Side-chain changes in a minibinder against a RelE/ParE family toxin

The starting design is an 83-residue minibinder that lays a strand and a helix against a bacterial toxin of the RelE/ParE family, from a type II toxin-antitoxin system. All structures and outcomes here are computational predictions judged at the interface, not measurements.

Target sequence: MSEGPPSPSYEIRVERAAAKALAKRVRQEDAERIRRAIDDLAAEPRPPQSIELRGREGRRLRVGDYRVIYEVDDDELIVTVLGVGHRRDVYR

Starting design: EPKNVVKISLDSGLSTVIKDPTPEDIEDLKTFVKKMAGEKPDKYIKVETTVGTVEVSKHGLDEIFKLLDKKKEKVKKDLKENQ

This is the structural model for those sequences.
Amino acid sequence: MSEGPPSPSYEIRVERAAAKALAKRVRQEDAERIRRAIDDLAAEPRPPQSIELRGREGRRLRVGDYRVIYEVDDDELIVTVLGVGHRRDVYR
Amino acid sequence: EPKNVVKISLDSGLSTVIKDPTPEDIEDLKTFVKKMAGEKPDKYIKVETTVGTVEVSKHGLDEIFKLLDKKKEKVKKDLKENQ
Repeated sequence: MSEGPPSPSYEIRVERAAAKALAKRVRQEDAERIRRAIDDLAAEPRPPQSIELRGREGRRLRVGDYRVIYEVDDDELIVTVLGVGHRRDVYR
Repeated sequence: EPKNVVKISLDSGLSTVIKDPTPEDIEDLKTFVKKMAGEKPDKYIKVETTVGTVEVSKHGLDEIFKLLDKKKEKVKKDLKENQ
């Protein structure tokens, strides 16, 4: 039977710009760490490495030298990844 | 309205959608999937297109994208010659 009730989890959607950034601007060796951090948002969309963006909607997740910009929809249980960039390229 | 849509859904539930992908977008999607599929032994990756839906292994994905690249390049070439 079931192993126990799973915690509610969020669907992770990656927007075109973020997918392109992951493909082009993130080195292969860093991509694994970023992938895991994004996957973990499904279970906990607001981890300690994440803060609210200043003056706008969304959050910023720190992953090493990279920042992941995303939004959380608690009503639909969706995390939408909007951007991925090096900390120098993603300011807020 | 988009004429072509490619949606990639990983076993984990993570997905991305590209509307009217260019050849560069297809290359980016290949790279994106390889990075995002990770080392997990994902048995199937769902690829949804306007002409059909298929579930493929991570390794079978290259074959699917090769076919999509050929179709896109042929159409682009035909349009260029007709201008």

The binder's second strand pairs with a target strand, through backbone hydrogen bonds from binder Ser15 to target Ile12 and Val14. Its first helix lies against the target's helices, with binder Phe32 on target Val14, Ala19 and Leu22, and binder Met36 on target Leu22 and Arg35. Salt bridges join binder Glu24 and Asp28 to target Lys24, and binder Asp25 to target Arg16. Each mutant changes the binder and is compared with the working design, the best one so far.

We begin with Gly13Arg and Phe32Gln together, and predicted binding worsens greatly. Gly13, in the second strand, only grazes target Glu11 and Ile12, while Phe32 covers a nonpolar patch. The mutant cannot be placed reliably on the target. Crowding at the strand or a polar group on that patch could be responsible, but the pair cannot tell us which.

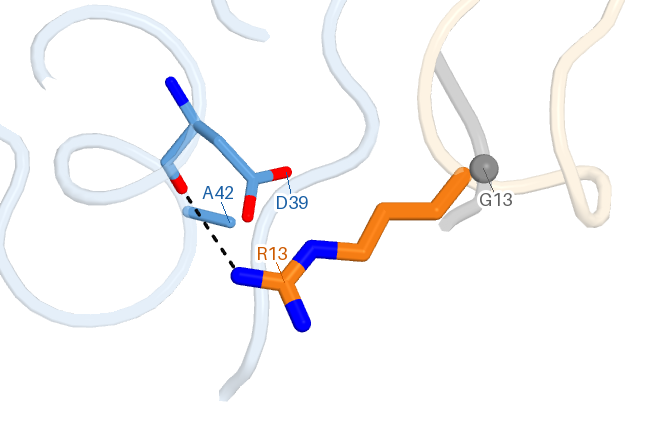
Gly13Arg with target Asp39 and Ala42, showing the old side chain in gray, the new one in orange and target residues in blue. Each close-up shows one of several predicted models, with close polar atoms joined by dashes; the text goes by what most predictions agree on, which may be fewer bonds.

With Ile18Phe, the binder is predicted to bind far more tightly. Isoleucine at this second-strand position rests on target Arg16 alone, whereas phenylalanine also reaches Ala19 and Lys20. Binder Asp25 and Asp28 gain salt bridges to target Lys20 as well. Arginine and lysine have long nonpolar stems, and the broad ring probably covers these well. This mutant becomes the working design.

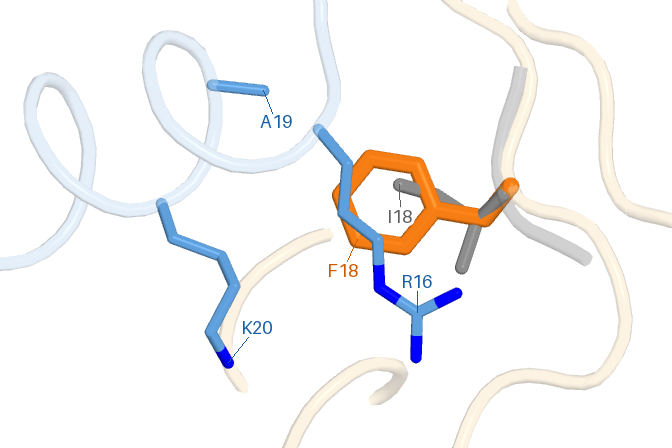
Ile18Phe with target Arg16, Ala19 and Lys20.

Modelling Phe18Glu suggests much poorer binding. The glutamate stays against target Arg16 and forms a salt bridge with it, but gives up Ala19 and Lys20. Binder Gly13 gains a backbone hydrogen bond to target Ile12. Apparently these new polar contacts cannot repay the loss of the surface covered by the ring, so Phe18 stays.

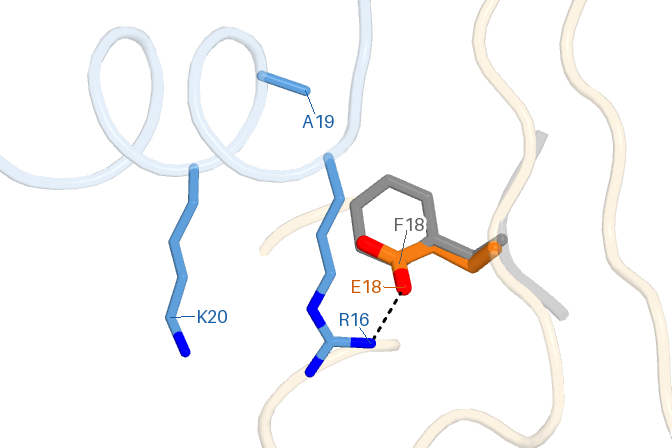
Phe18Glu beside target Arg16, Ala19 and Lys20.

Taken alone, Leu10Phe is expected to bind more tightly than the working design. Leu10, in the first strand, has no lasting contact with the target, but the larger phenylalanine reaches target Arg35, plausibly offering it a flat face to lie against. Hydrogen bonds also appear from the backbones of binder Gly13, Lys35 and Glu39 to target Ile12, Gln28 and Glu32, respectively. The change is carried forward.

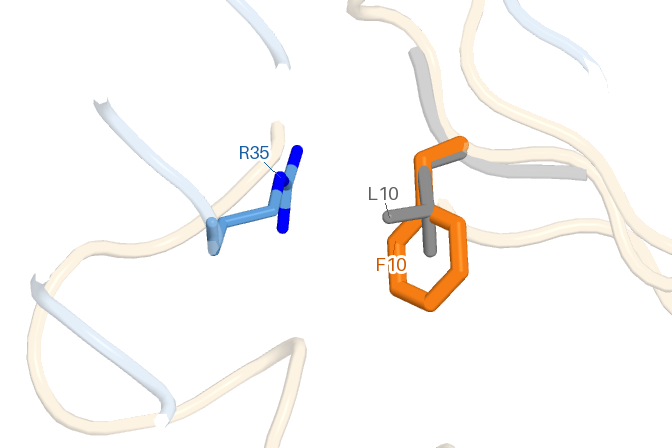
Leu10Phe with target Arg35.

Next comes Thr16Val, and predicted binding holds. In the second strand, threonine touches target Val14 and hydrogen-bonds to its backbone. Valine has a similar shape without the hydroxyl, so it keeps the contact and loses the bond. Binder Phe32 regains contact with target Val14, which may compensate. The working design keeps Thr16.

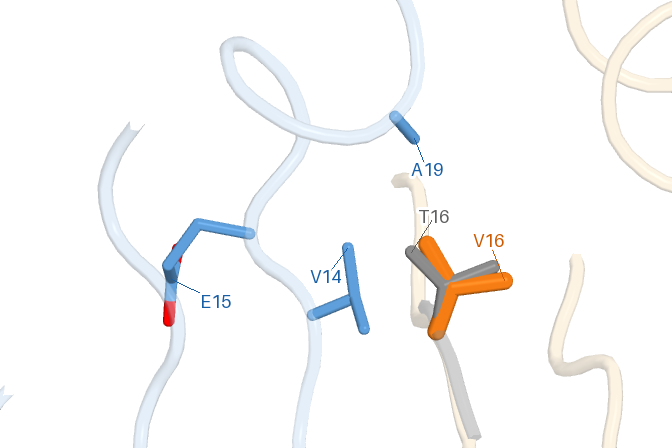
Thr16Val with target Val14, Glu15 and Ala19.

With Val17Lys and Phe32Val, the predicted complex is looser. Position 17, in the second strand, only brushes target Val14 with either side chain. In the helix, Phe32 sits on target Ala19 and Leu22, while valine sits on Ala19 and Ala23. Binder Met36 also loses target Leu22, although binder Leu14 picks up target Ile38 and binder Asp28 picks up target Ala23. Uncovering Leu22 is a plausible cause, but this pair does not separate the changes. Neither is kept.

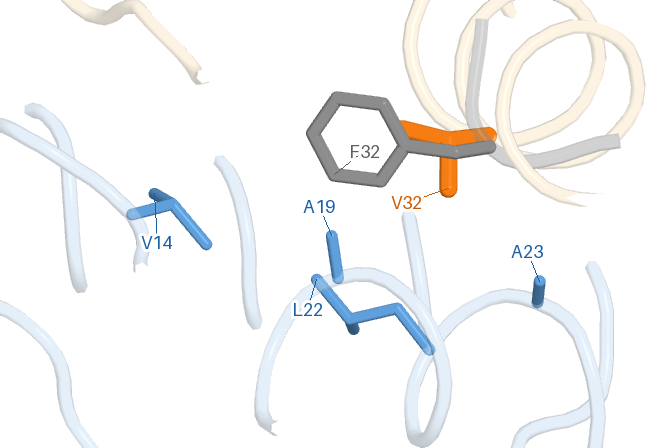
Phe32Val with target Val14, Ala19, Leu22 and Ala23.

Evaluating Lys76Glu suggests unchanged binding in the model. Position 76 is in the binder's second helix, where neither residue keeps up any contact with the target. Even a charge reversal seems to matter little away from the interface, and it is not adopted.

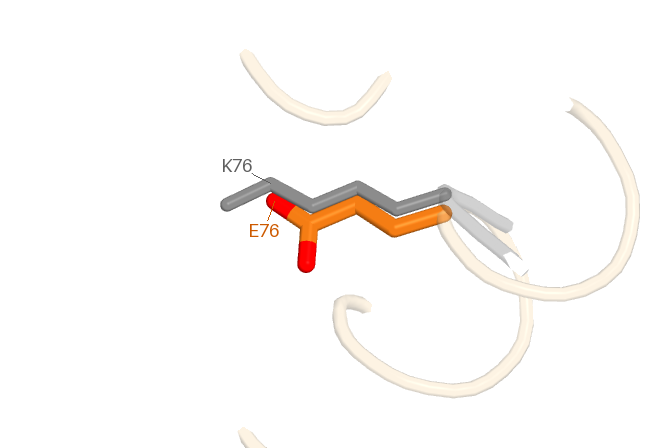
Lys76Glu, with no target residue near enough to draw.

On its own, Thr16Ser is expected to bind about as tightly as the working design. Serine drops a methyl group but preserves both the contact with target Val14 and the hydrogen bond to its backbone, and binder Phe32 again picks up Val14. Read alongside Thr16Val, this suggests that either the methyl or the hydroxyl can be spared. Thr16 remains.

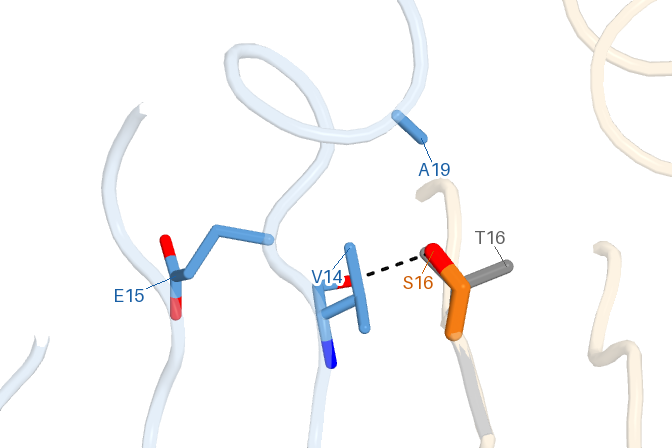
Thr16Ser beside target Val14, Glu15 and Ala19.

Now take Gly13Leu, for which predicted binding falls sharply. In the working design, Gly13 makes a backbone hydrogen bond with target Ile12. With leucine there is no dependable bound arrangement, and so no new contacts to read. Both mutants that enlarge this residue fare badly, which suggests that the strand pairing needs glycine's small size or its backbone freedom. Glycine stays.

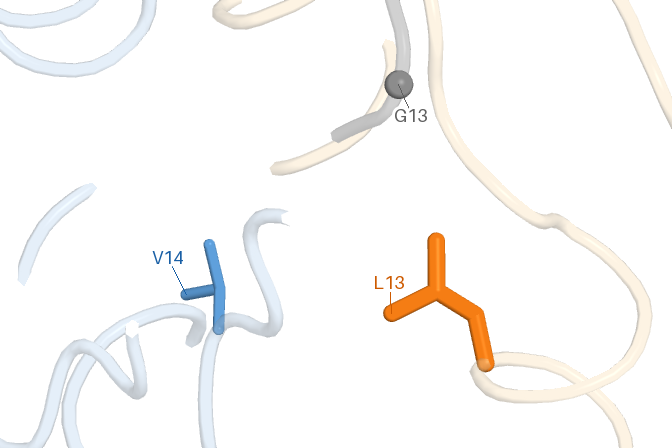
Gly13Leu laid onto the earlier design's pose, with target Val14.

With Phe18Lys, the binder is computed to be far looser. Lysine still leans on target Arg16, but brings a positive charge close to it and leaves Ala19 and Lys20. Binder Asp25 loses its salt bridges to target Arg16 and Lys20, and binder Asp28 no longer rests against Lys20. Repulsion probably contributes, yet glutamate also does poorly here, so loss of the ring is the likelier common cause. The change is dropped.

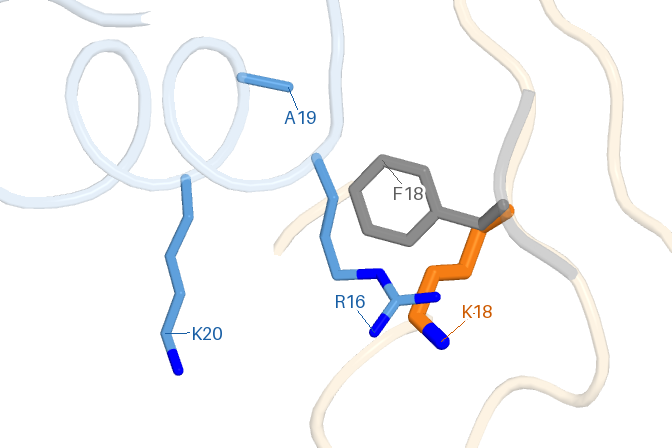
Phe18Lys with target Arg16, Ala19 and Lys20.

Modelling Phe32Val by itself points to poorer binding. As before, valine keeps target Ala19 and trades Leu22 for Ala23, binder Asp28 gains Ala23, and binder Met36 loses Leu22. This change is therefore enough to produce a setback without Val17Lys. Valine is nonpolar but seems too short to cover target Leu22, and Phe32 is retained.

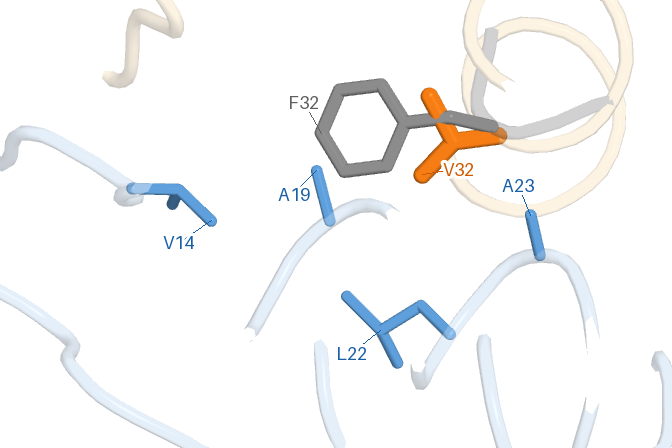
Phe32Val among target Val14, Ala19, Leu22 and Ala23.

Taken alone, Lys19Pro is predicted to match the working design. This second-strand residue hydrogen-bonds to target Arg16 through its backbone, and proline preserves that bond. Since proline has no amide hydrogen, the bond presumably uses the carbonyl oxygen, leaving the side chain little to do. The change is not taken up.

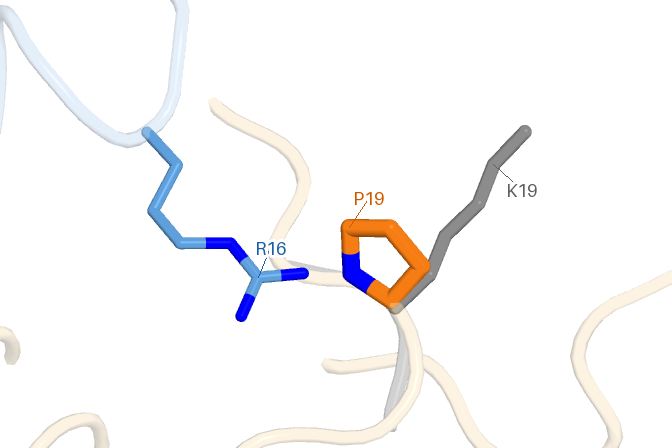
Lys19Pro with target Arg16.

We turn to Glu39Gly with Lys71Leu, and predicted binding improves. The backbone of Glu39, in a binder loop, hydrogen-bonds to target Glu32, whereas glycine hardly meets that residue. Position 71, in the second helix, has no persistent target contact before or after. The contacts do not explain the gain. Removing a negative charge near target Glu32 might help, but neither change can be credited alone. Both enter the working design.

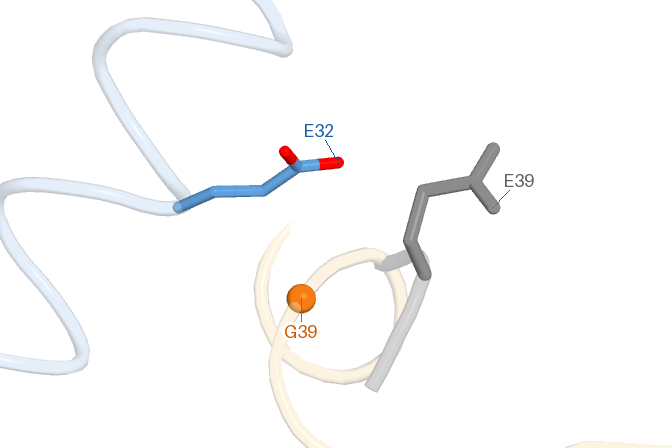
Glu39Gly with target Glu32.

With Asp20Tyr and Glu24Tyr, computed binding is on par with the working design. Loop position 20 only skims target Arg16 either way. In the first helix, Glu24 gives up its salt bridge to target Lys24, and the tyrosine just brushes target Lys20. That bridge looks dispensable, unless the changes offset each other. Neither is kept.

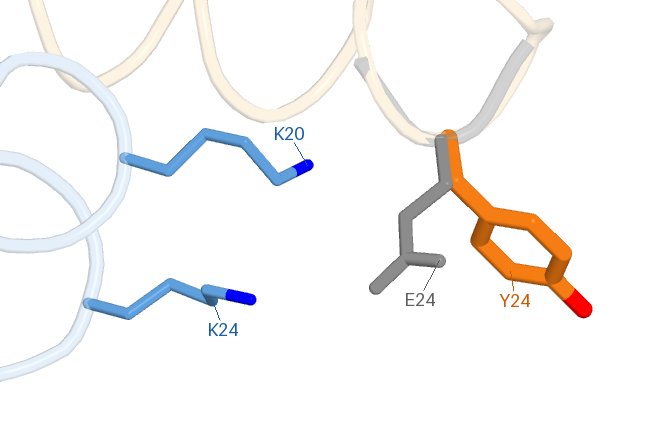
Glu24Tyr with target Lys20 and Lys24.

Modelling Asp28Tyr suggests no real change in binding. The aspartate, in the first helix, lies against target Lys20 and Lys24 and forms salt bridges with them. Tyrosine keeps the packing and adds target Ala23, but cannot pair charges. The bridge from binder Glu24 to target Lys24 also goes, as does the bond from the backbone of binder Lys35 to target Gln28. Broader packing may balance these losses. Asp28 stays.

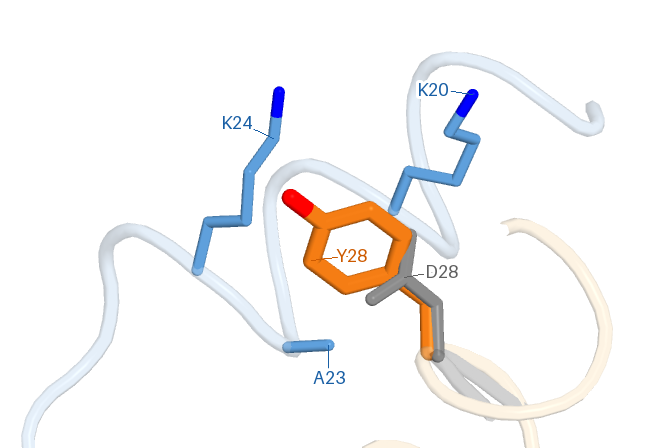
Asp28Tyr with target Lys20, Ala23 and Lys24.

Taken together, Val17Glu and Lys70Glu are expected to leave binding about where it is. Position 17 remains at the fringe of target Val14, and position 70, in the second helix, makes no regular contact with the target as either residue. Both side chains probably lie outside the interface, and the working design is unaltered.

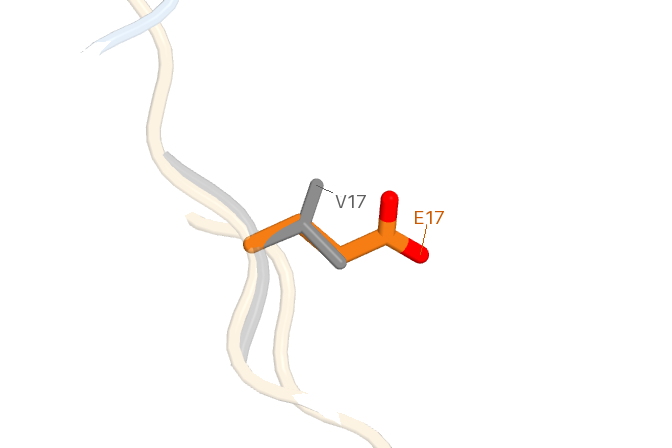
Val17Glu, with no target residue near enough to draw.

Consider Phe32Asp, for which predicted binding worsens greatly. The ring's contacts with target Ala19 and Leu22 give way to a complex too uncertain to interpret. A short, charged side chain would be costly to bury on this nonpolar patch, which may be why aspartate does more harm than valine. The change is rejected.

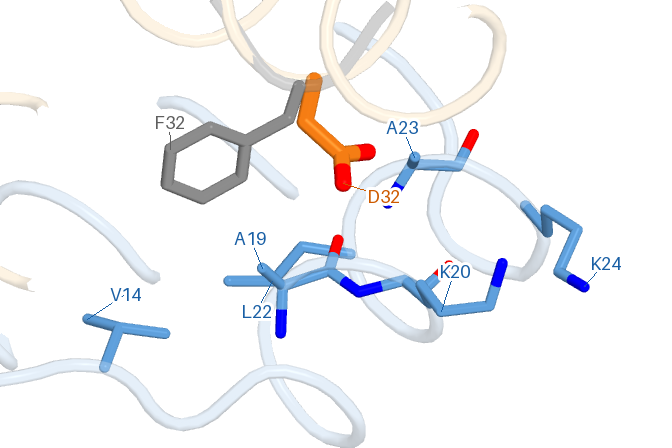
Phe32Asp laid onto the earlier design's pose, with target Val14, Ala19, Lys20, Leu22, Ala23 and Lys24.

With Phe10Tyr, the binder is predicted to be level with the working design. Phenylalanine lies against target Arg35, while tyrosine makes only glancing contact. The contacts do not explain why this costs nothing, and they caution against crediting the benefit of Leu10Phe entirely to packing on Arg35. Phe10 is kept.

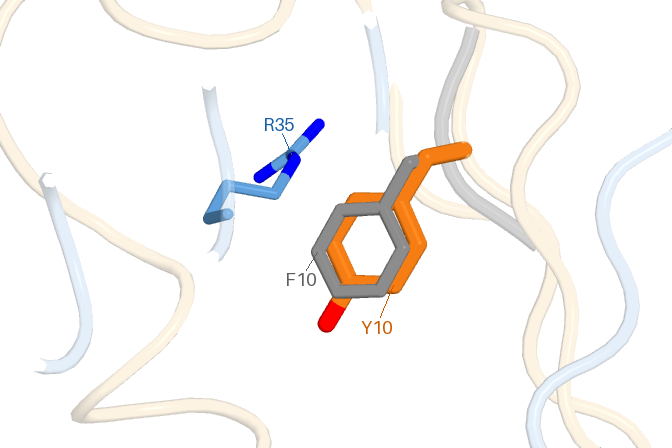
Phe10Tyr with target Arg35.

The best design overall carries Leu10Phe, Ile18Phe, Glu39Gly and Lys71Leu. It is predicted to bind far better than the start, and its interface is modelled with confidence.

Final design: EPKNVVKISFDSGLSTVFKDPTPEDIEDLKTFVKKMAGGKPDKYIKVETTVGTVEVSKHGLDEIFKLLDKLKEKVKKDLKENQ

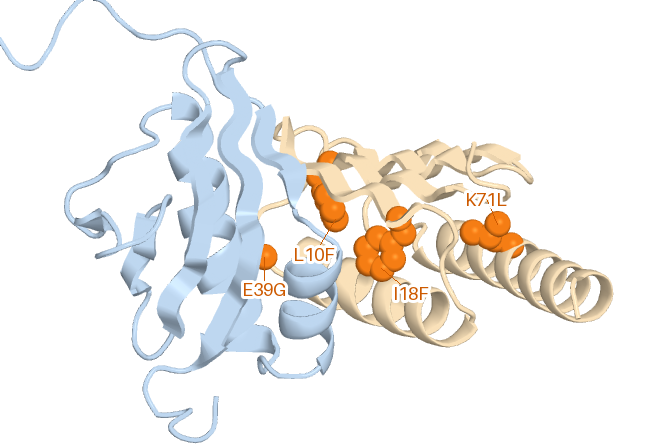
The whole final complex, with the target in pale blue, the binder in pale orange and side chains that differ from the start as orange spheres.

For this target, the predictions favor a binder that pairs a strand with target Ile12 and Val14 and covers the neighboring helices with large nonpolar side chains. Binder Gly13 and Ser15 supply the backbone pairing. Phenylalanine is the best residue tried at binder position 18, across target Arg16, Ala19 and Lys20, and at position 32, on target Ala19 and Leu22, with binder Met36 alongside. An aromatic residue is favored at binder position 10, near target Arg35, and Gly39 with Leu71 is favored as a pair, for unclear reasons.

Around this core the predictions allow more freedom. Binder Glu24, Asp25 and Asp28 complement the target's Arg16, Lys20 and Lys24, although tyrosine is tolerated at 24 or 28. Binder position 16 accepts threonine, serine or valine, and the changes tried at 17, 19, 20, 70 and 76 appear to matter little. What the predictions advise against is bulk at binder position 13, a charge of either sign in place of the ring at 18, and a small or charged side chain at 32.